# Mutating a nanobody against a gammaproteobacterial cation transporter

The target was a cation transporter from Gammaproteobacteria, possibly a single domain of it.

Target sequence: MNKEPSSPCACSGGNGQQTACASEQASTETTVFHVSNMDCRNEEALVRRTLEGMPGVERLLFDLPQRLLTISHREVSADALEQALNSVGMKAQAFRD

Starting nanobody, numbered sequentially along the chain: QVQLVESGGGLVQAGDSLRLSCAASGRRSGVRRMGWFRQAPGKERERVASILLLRGTPDYADSVKGRFTISRDNAKRTLYLQMNTLKPEDTAVYYCAAQAFDEWSYWGQGTQVTVSS

All structures and binding changes described here were computational predictions, not experimental observations.

## Step 1: R27K/S29W/R55K/T57I

The R27K/S29W/R55K/T57I variant was predicted to lose binding strength against the starting design, which remained the current lead. In CDR1, Lys27 kept arginine's salt bridge to target Glu29 but not its hydrogen bonds to Thr31 and the Thr30 backbone. Trp29 added packing on target Thr31, Phe95 and Asp97, while binder Gly30 lost its backbone bond to target Thr30. In CDR2, Lys55 gave up packing on target His34, and Ile57 replaced a hydrogen bond to target Gln66 with packing. The added bulk apparently did not repay the lost bonds, though no single mutation could be blamed.

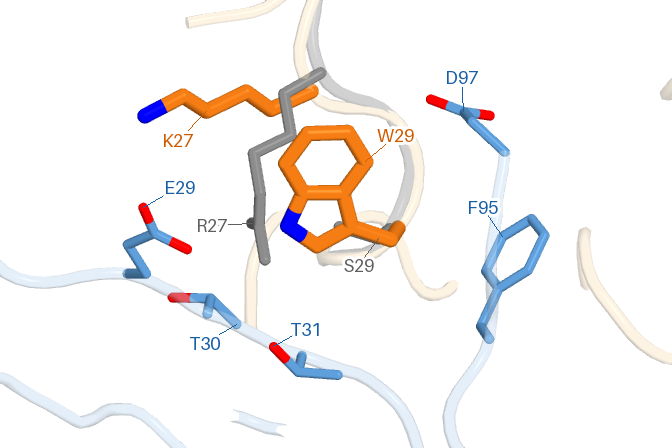
S29W and R27K near target Glu29, Thr30, Thr31, Phe95 and Asp97, with old side chains in gray, new ones in orange and target residues in blue. The close-ups each come from a single predicted structure, whose polar contacts are dashed; the text counts only contacts that most of the models share.

## Step 2: R27Y/S29T/R32Y/T57S

The R27Y/S29T/R32Y/T57S variant was expected to bind far less avidly than the current lead, and it could not be placed reliably on the target. Binder Arg27 and Arg32 had formed salt bridges with target Glu29 and Asp63, respectively. Neutral tyrosines could supply neither, a plausible but unisolated contribution to the loss.

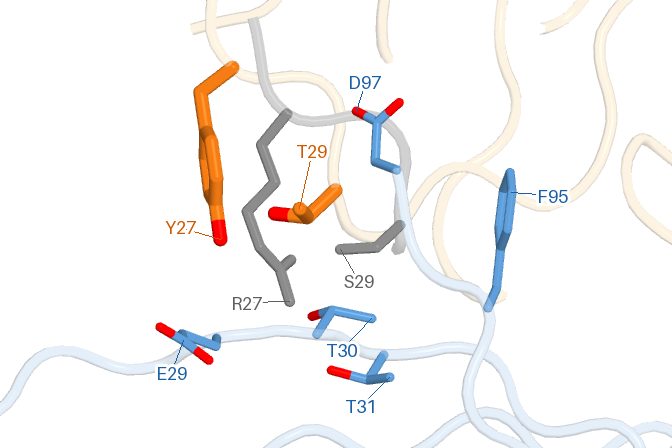
S29T and R27Y, laid onto the earlier design's pose, near target Glu29, Thr30, Thr31, Phe95 and Asp97.

## Step 3: R55K

Versus the current lead, R55K was predicted to be an equally good binder, and it was not carried forward. Like arginine, Lys55 lay against target Leu68 and hydrogen-bonded to the Gln66 backbone. It lost contact with target His34 but added a bond to Gln66, while binder Thr57 lost its own. The exchange appeared roughly even.

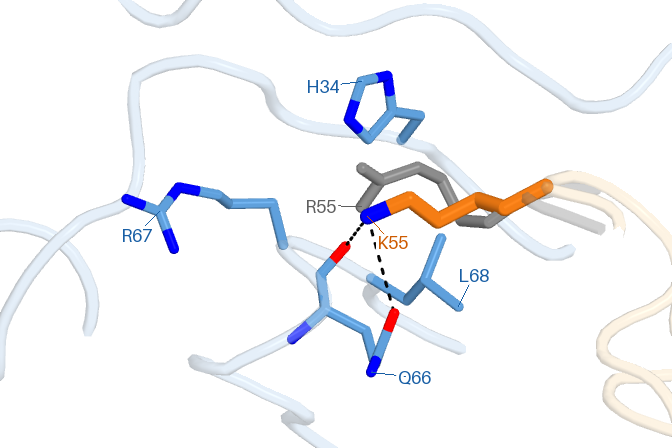
R55K beside target His34, Gln66, Arg67 and Leu68.

## Step 4: R27S

Following R27S, the modelled complex showed impaired binding. Short, neutral Ser27 lost all of arginine's contacts with target Glu29, Thr30 and Thr31 and only grazed Asp97. The backbone bond between binder Ser29 and target Val32 also disappeared, as did binder Phe101's packing on target Thr30. A long, positive side chain at 27 therefore seemed to help hold CDR1 against this target strand.

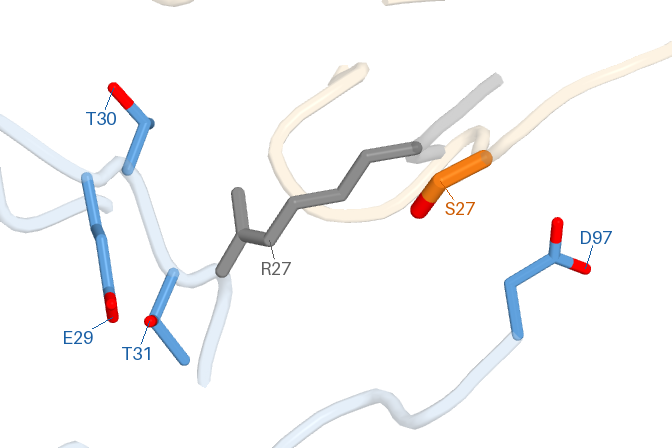
R27S with target Glu29, Thr30, Thr31 and Asp97.

## Step 5: R27G/R28N/L53M/F101L

The R27G/R28N/L53M/F101L variant lost much of the current lead's predicted strength and yielded no trustworthy binding geometry. The mutations removed the charges that had paired binder Arg27 with target Glu29 and binder Arg28 with target Asp97, and altered a contact with target Phe95. They also replaced Phe101 in CDR3, whose ring had covered target Thr30, Arg59, Leu61, Thr70, Ile71 and Ser72. Leucine probably could not fill so broad a patch, but its share of the loss was unknown.

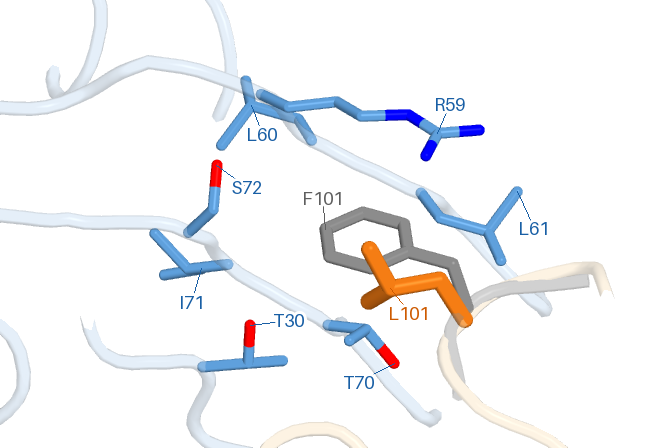
F101L, laid onto the earlier design's pose, near target Thr30, Arg59, Leu60, Leu61, Thr70, Ile71 and Ser72.

## Step 6: S29E/R32W/L53R/F101M

The S29E/R32W/L53R/F101M variant was expected to bind much less avidly than the current lead. Its position on the target was uncertain, so any explanation rested on the old contacts. The binder's new Glu29 brought negative charge near target Asp97, Trp32 could not form a salt bridge with target Asp63, and Arg53 put a charge where leucine had met target Phe95. Flexible Met101 also lacked phenylalanine's flat face.

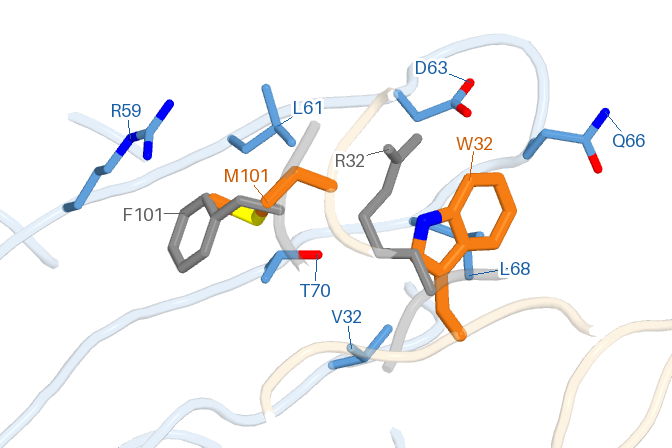
F101M and R32W with target Val32, Arg59, Leu61, Asp63, Gln66, Leu68 and Thr70.

## Step 7: R28H/R33E/F101I/D102I

Versus the current lead, R28H/R33E/F101I/D102I was predicted to be by far the weaker binder, with no dependable docked arrangement. Binder Arg33 had sat just within reach of target Asp63, so glutamate there may have been repelled. The other mutations removed the ring at 101 and the charges that had paired binder Arg28 with target Asp97 and binder Asp102 with target Arg59. These effects could not be separated.

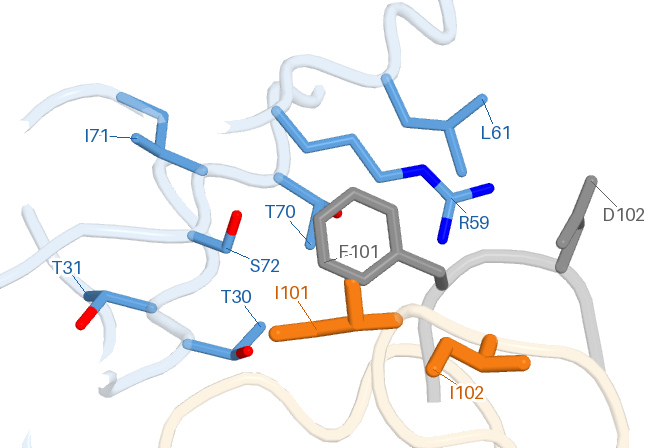
F101I and D102I, laid onto the earlier design's pose, near target Thr30, Thr31, Arg59, Leu61, Thr70, Ile71 and Ser72.

## Step 8: R27H

Following R27H, the modelled complex showed severely impaired binding. His27 merely brushed target Asp97 and kept none of arginine's contacts with Glu29, Thr30 and Thr31. Histidine is shorter and mostly uncharged at neutral pH, which again suggested a need for reach and charge. The contacts did not explain why it fared worse than serine.

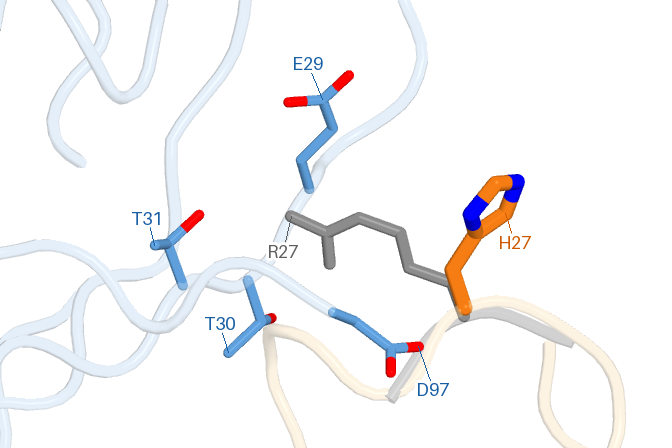
R27H with target Glu29, Thr30, Thr31 and Asp97.

## Step 9: A100V

The interaction made by the A100V variant gained predicted strength, and this design became the current lead. Ala100 in CDR3 had made no persistent target contact, whereas Val100 packed against target Thr30, next to binder Phe101. Its extra methyl groups probably filled a small gap. The gain came even though binder Arg32 lost contact with target Thr70 and binder Asp102 lost its salt bridge to target Arg59.

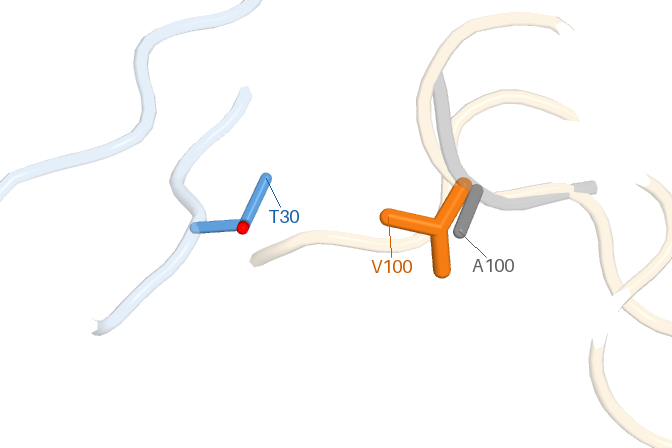
A100V beside target Thr30.

## Step 10: R28L

The R28L variant was expected to bind about as well as the current lead and was not adopted. Leu28 lost the salt bridge to target Asp97 but still packed against it and kept a hydrogen bond to it through the binder backbone. Elsewhere, the Asp102 salt bridge to target Arg59 returned, and CDR2 contacts shifted slightly. The charge at 28 thus appeared dispensable.

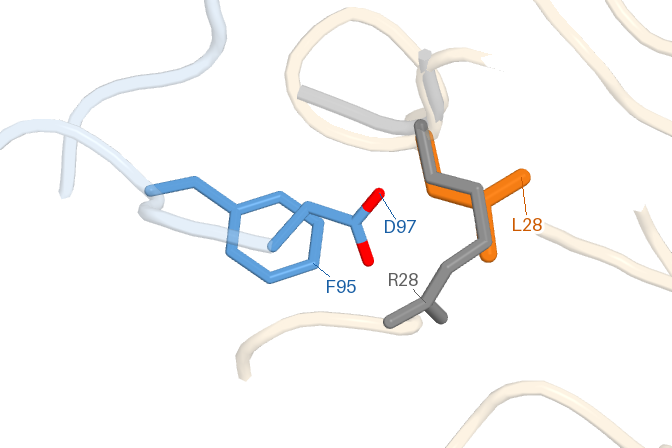
R28L near target Phe95 and Asp97.

## Step 11: S29L

Versus the current lead, S29L was predicted to be a much weaker binder. Leu29 packed on target Asp97, but serine's backbone bond to target Val32 was gone. Binder Arg27 also lost its hydrogen bonds to target Thr30 and Thr31. Accommodating leucine probably pulled CDR1 out of register with the strand, and a restored Asp102 salt bridge to target Arg59 did not compensate.

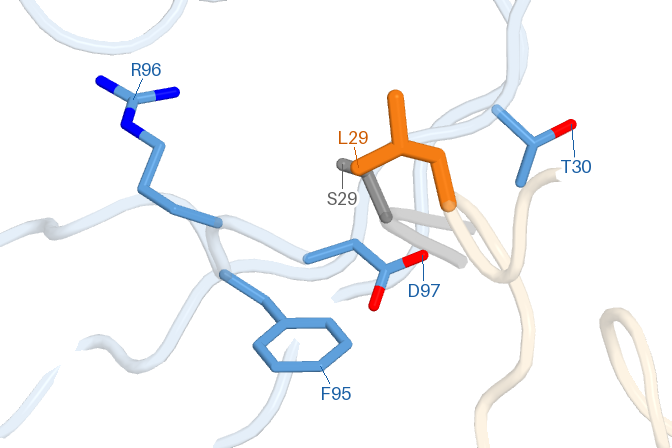
S29L among target Thr30, Phe95, Arg96 and Asp97.

## Step 12: R32S/L53G/L54H/F101L

Following R32S/L53G/L54H/F101L, the modelled complex showed greatly impaired binding. Leu101 reached only target Thr30 and Thr70, leaving the rest of phenylalanine's patch uncovered. Ser32 lost arginine's contacts with target Leu61 and Asp63, and Gly53 scarcely reached target Phe95, although His54 preserved packing on His34 and Phe95. Binder Leu52 and Arg55 also left target Leu68. The widespread loss of packing probably outweighed new contacts from binder Ser29 to target Phe95 and Asp97.

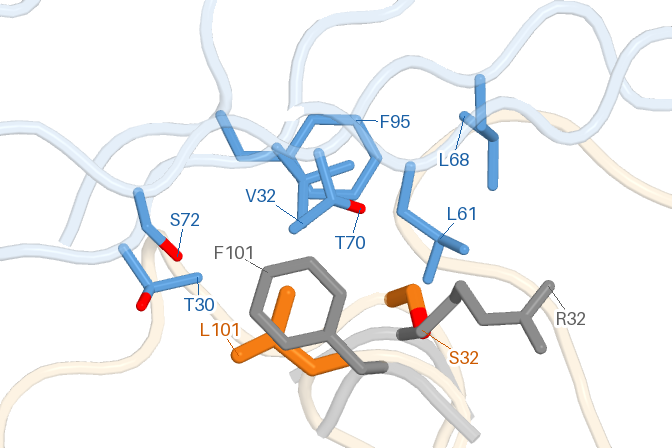
F101L and R32S with target Thr30, Val32, Leu61, Leu68, Thr70, Ser72 and Phe95.

## Step 13: G30L

The G30L variant was computed to lose a great deal of strength against the current lead, and no credible binding mode emerged. Binder Gly30 had made a backbone-to-backbone hydrogen bond with target Thr30. Glycine allows close approach and unusual backbone angles, so leucine may have clashed with the strand or reshaped the loop.

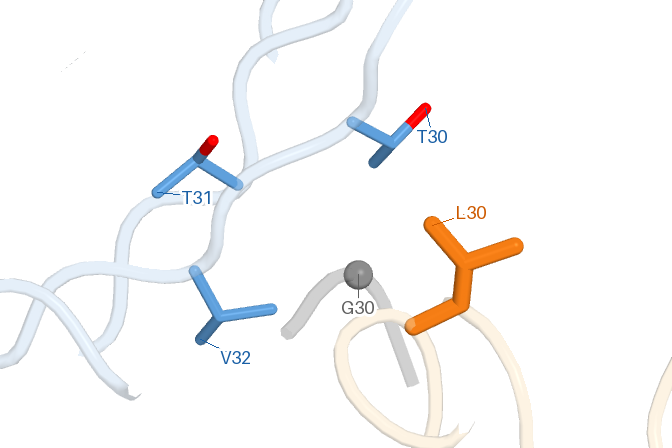
G30L beside target Thr30, Thr31 and Val32.

## Step 14: S29I

The S29I variant was expected to bind far less avidly than the current lead. Ile29 made only glancing contact with target Thr30 and Asp97. As with leucine, the backbone bond to target Val32 vanished, along with binder Arg27's hydrogen bonds to target Thr30 and Thr31. Tryptophan had kept the Val32 bond in step 1, so branched aliphatic shape, more than size alone, may have caused the disruption.

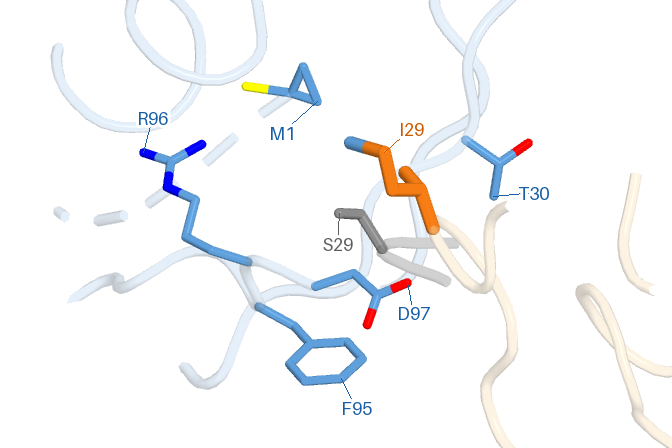
S29I with target Met1, Thr30, Phe95, Arg96 and Asp97.

## Step 15: R28L/L54R/R55L/D102N

Versus the current lead, R28L/L54R/R55L/D102N was predicted to be the weaker binder. Leu28 kept only its backbone bond to target Asp97. Arg54 still touched target Phe95, and Leu55 lay on Gln66 and Leu68, but neither packed on His34. Asn102 largely lost aspartate's contact with target Leu61. Binder Leu52 and Leu53 also lost packing on target Leu68 and Phe95, respectively. Since R28L alone had been neutral, the cost probably arose among the other mutations, perhaps from placing a charge within the hydrophobic CDR2 cluster.

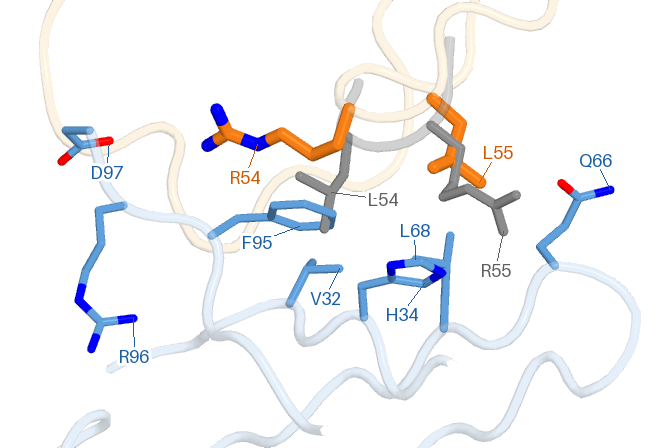
L54R and R55L with target Val32, His34, Gln66, Leu68, Phe95, Arg96 and Asp97.

## Step 16: R28L/R32A/L52I/R55L

Following R28L/R32A/L52I/R55L, the modelled complex showed improved binding, and this variant became the current lead. Leu28 kept the backbone bond and packing with target Asp97. Ala32 gave up the salt bridge to target Asp63, but neighbouring binder Arg33 took it over. Ile52 preserved packing on target Gln66 and Leu68, while Leu55 packed on His34 and Leu68 without arginine's hydrogen bond to Gln66.

Binder Leu54 also reached target Phe33, and Asp102 paired with target Arg59 again, although Val100 no longer packed on target Thr30 and binder Thr57 lost its bond to Gln66. A more hydrophobic CDR2 with the Asp63 pairing preserved offered a plausible explanation, but no single mutation could be credited.

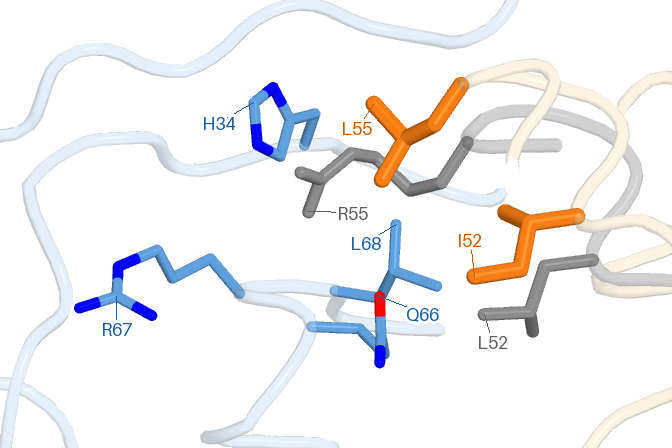
R55L and L52I against target His34, Gln66, Arg67 and Leu68.

## Step 17: R27K

The interaction made by the R27K variant kept about the predicted strength of the current lead, which stayed in place. Lys27 retained the salt bridge to target Glu29 while losing the hydrogen bonds to Thr30 and Thr31. Set beside the serine and histidine results, this suggested that a long, positive side chain mattered more than those bonds.

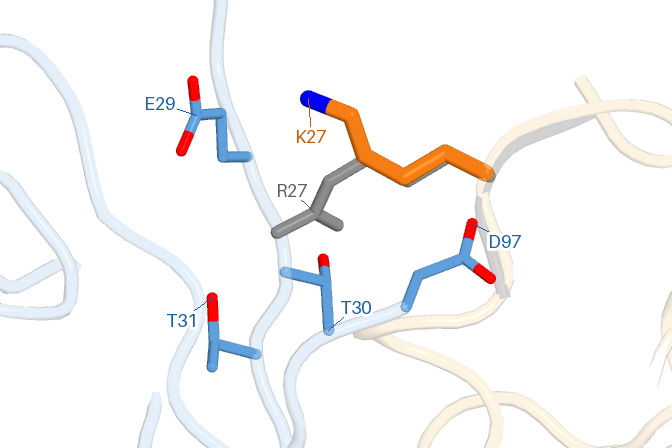
R27K with target Glu29, Thr30, Thr31 and Asp97.

## The final design

The best design carried A100V from step 9 and R28L/R32A/L52I/R55L from step 16. It was predicted to bind far more strongly than the starting nanobody, with a confidently modelled interface.

Final sequence: QVQLVESGGGLVQAGDSLRLSCAASGRLSGVARMGWFRQAPGKERERVASIILLLGTPDYADSVKGRFTISRDNAKRTLYLQMNTLKPEDTAVYYCAAQVFDEWSYWGQGTQVTVSS

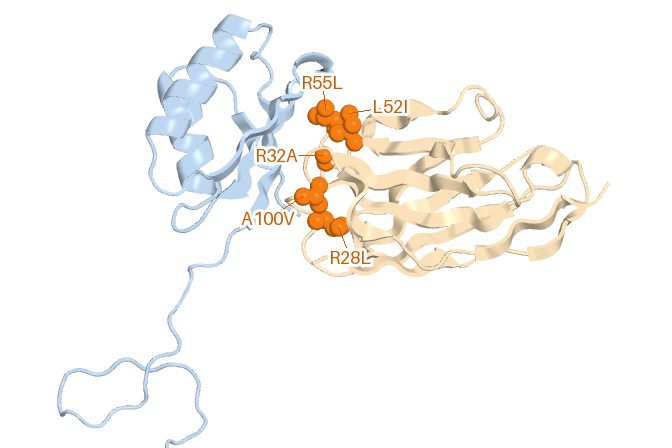
The whole final complex, with the target in pale blue, the binder in pale orange and side chains that differ from the start as orange spheres.

## What this target wants from a binder

In CDR1, the predictions favored arginine or lysine at 27 to meet target Glu29, with Ser29 and Gly30 pairing their backbones with target Val32 and Thr30. Position 28 accepted leucine, and framework Arg77 supplied a salt bridge to target Asp97. Target Asp63 was paired with an arginine in every lead, at binder position 32 or 33.

In CDR2, they favored aliphatic side chains at 52 to 55 over target Phe33, His34, Gln66, Leu68 and Phe95, though that evidence came mainly from combined mutations. In CDR3, they favored valine over alanine at 100, and Phe101 across the patch around target Leu61 and Thr70. Every variant lacking that ring fared far worse, but each carried other mutations too. Asp102 complemented target Arg59, although this salt bridge came and went without tracking the outcome.

The clearest changes to avoid, by these predictions, were serine or histidine at 27, leucine or isoleucine at 29, and leucine at 30, each of which weakened computed binding on its own.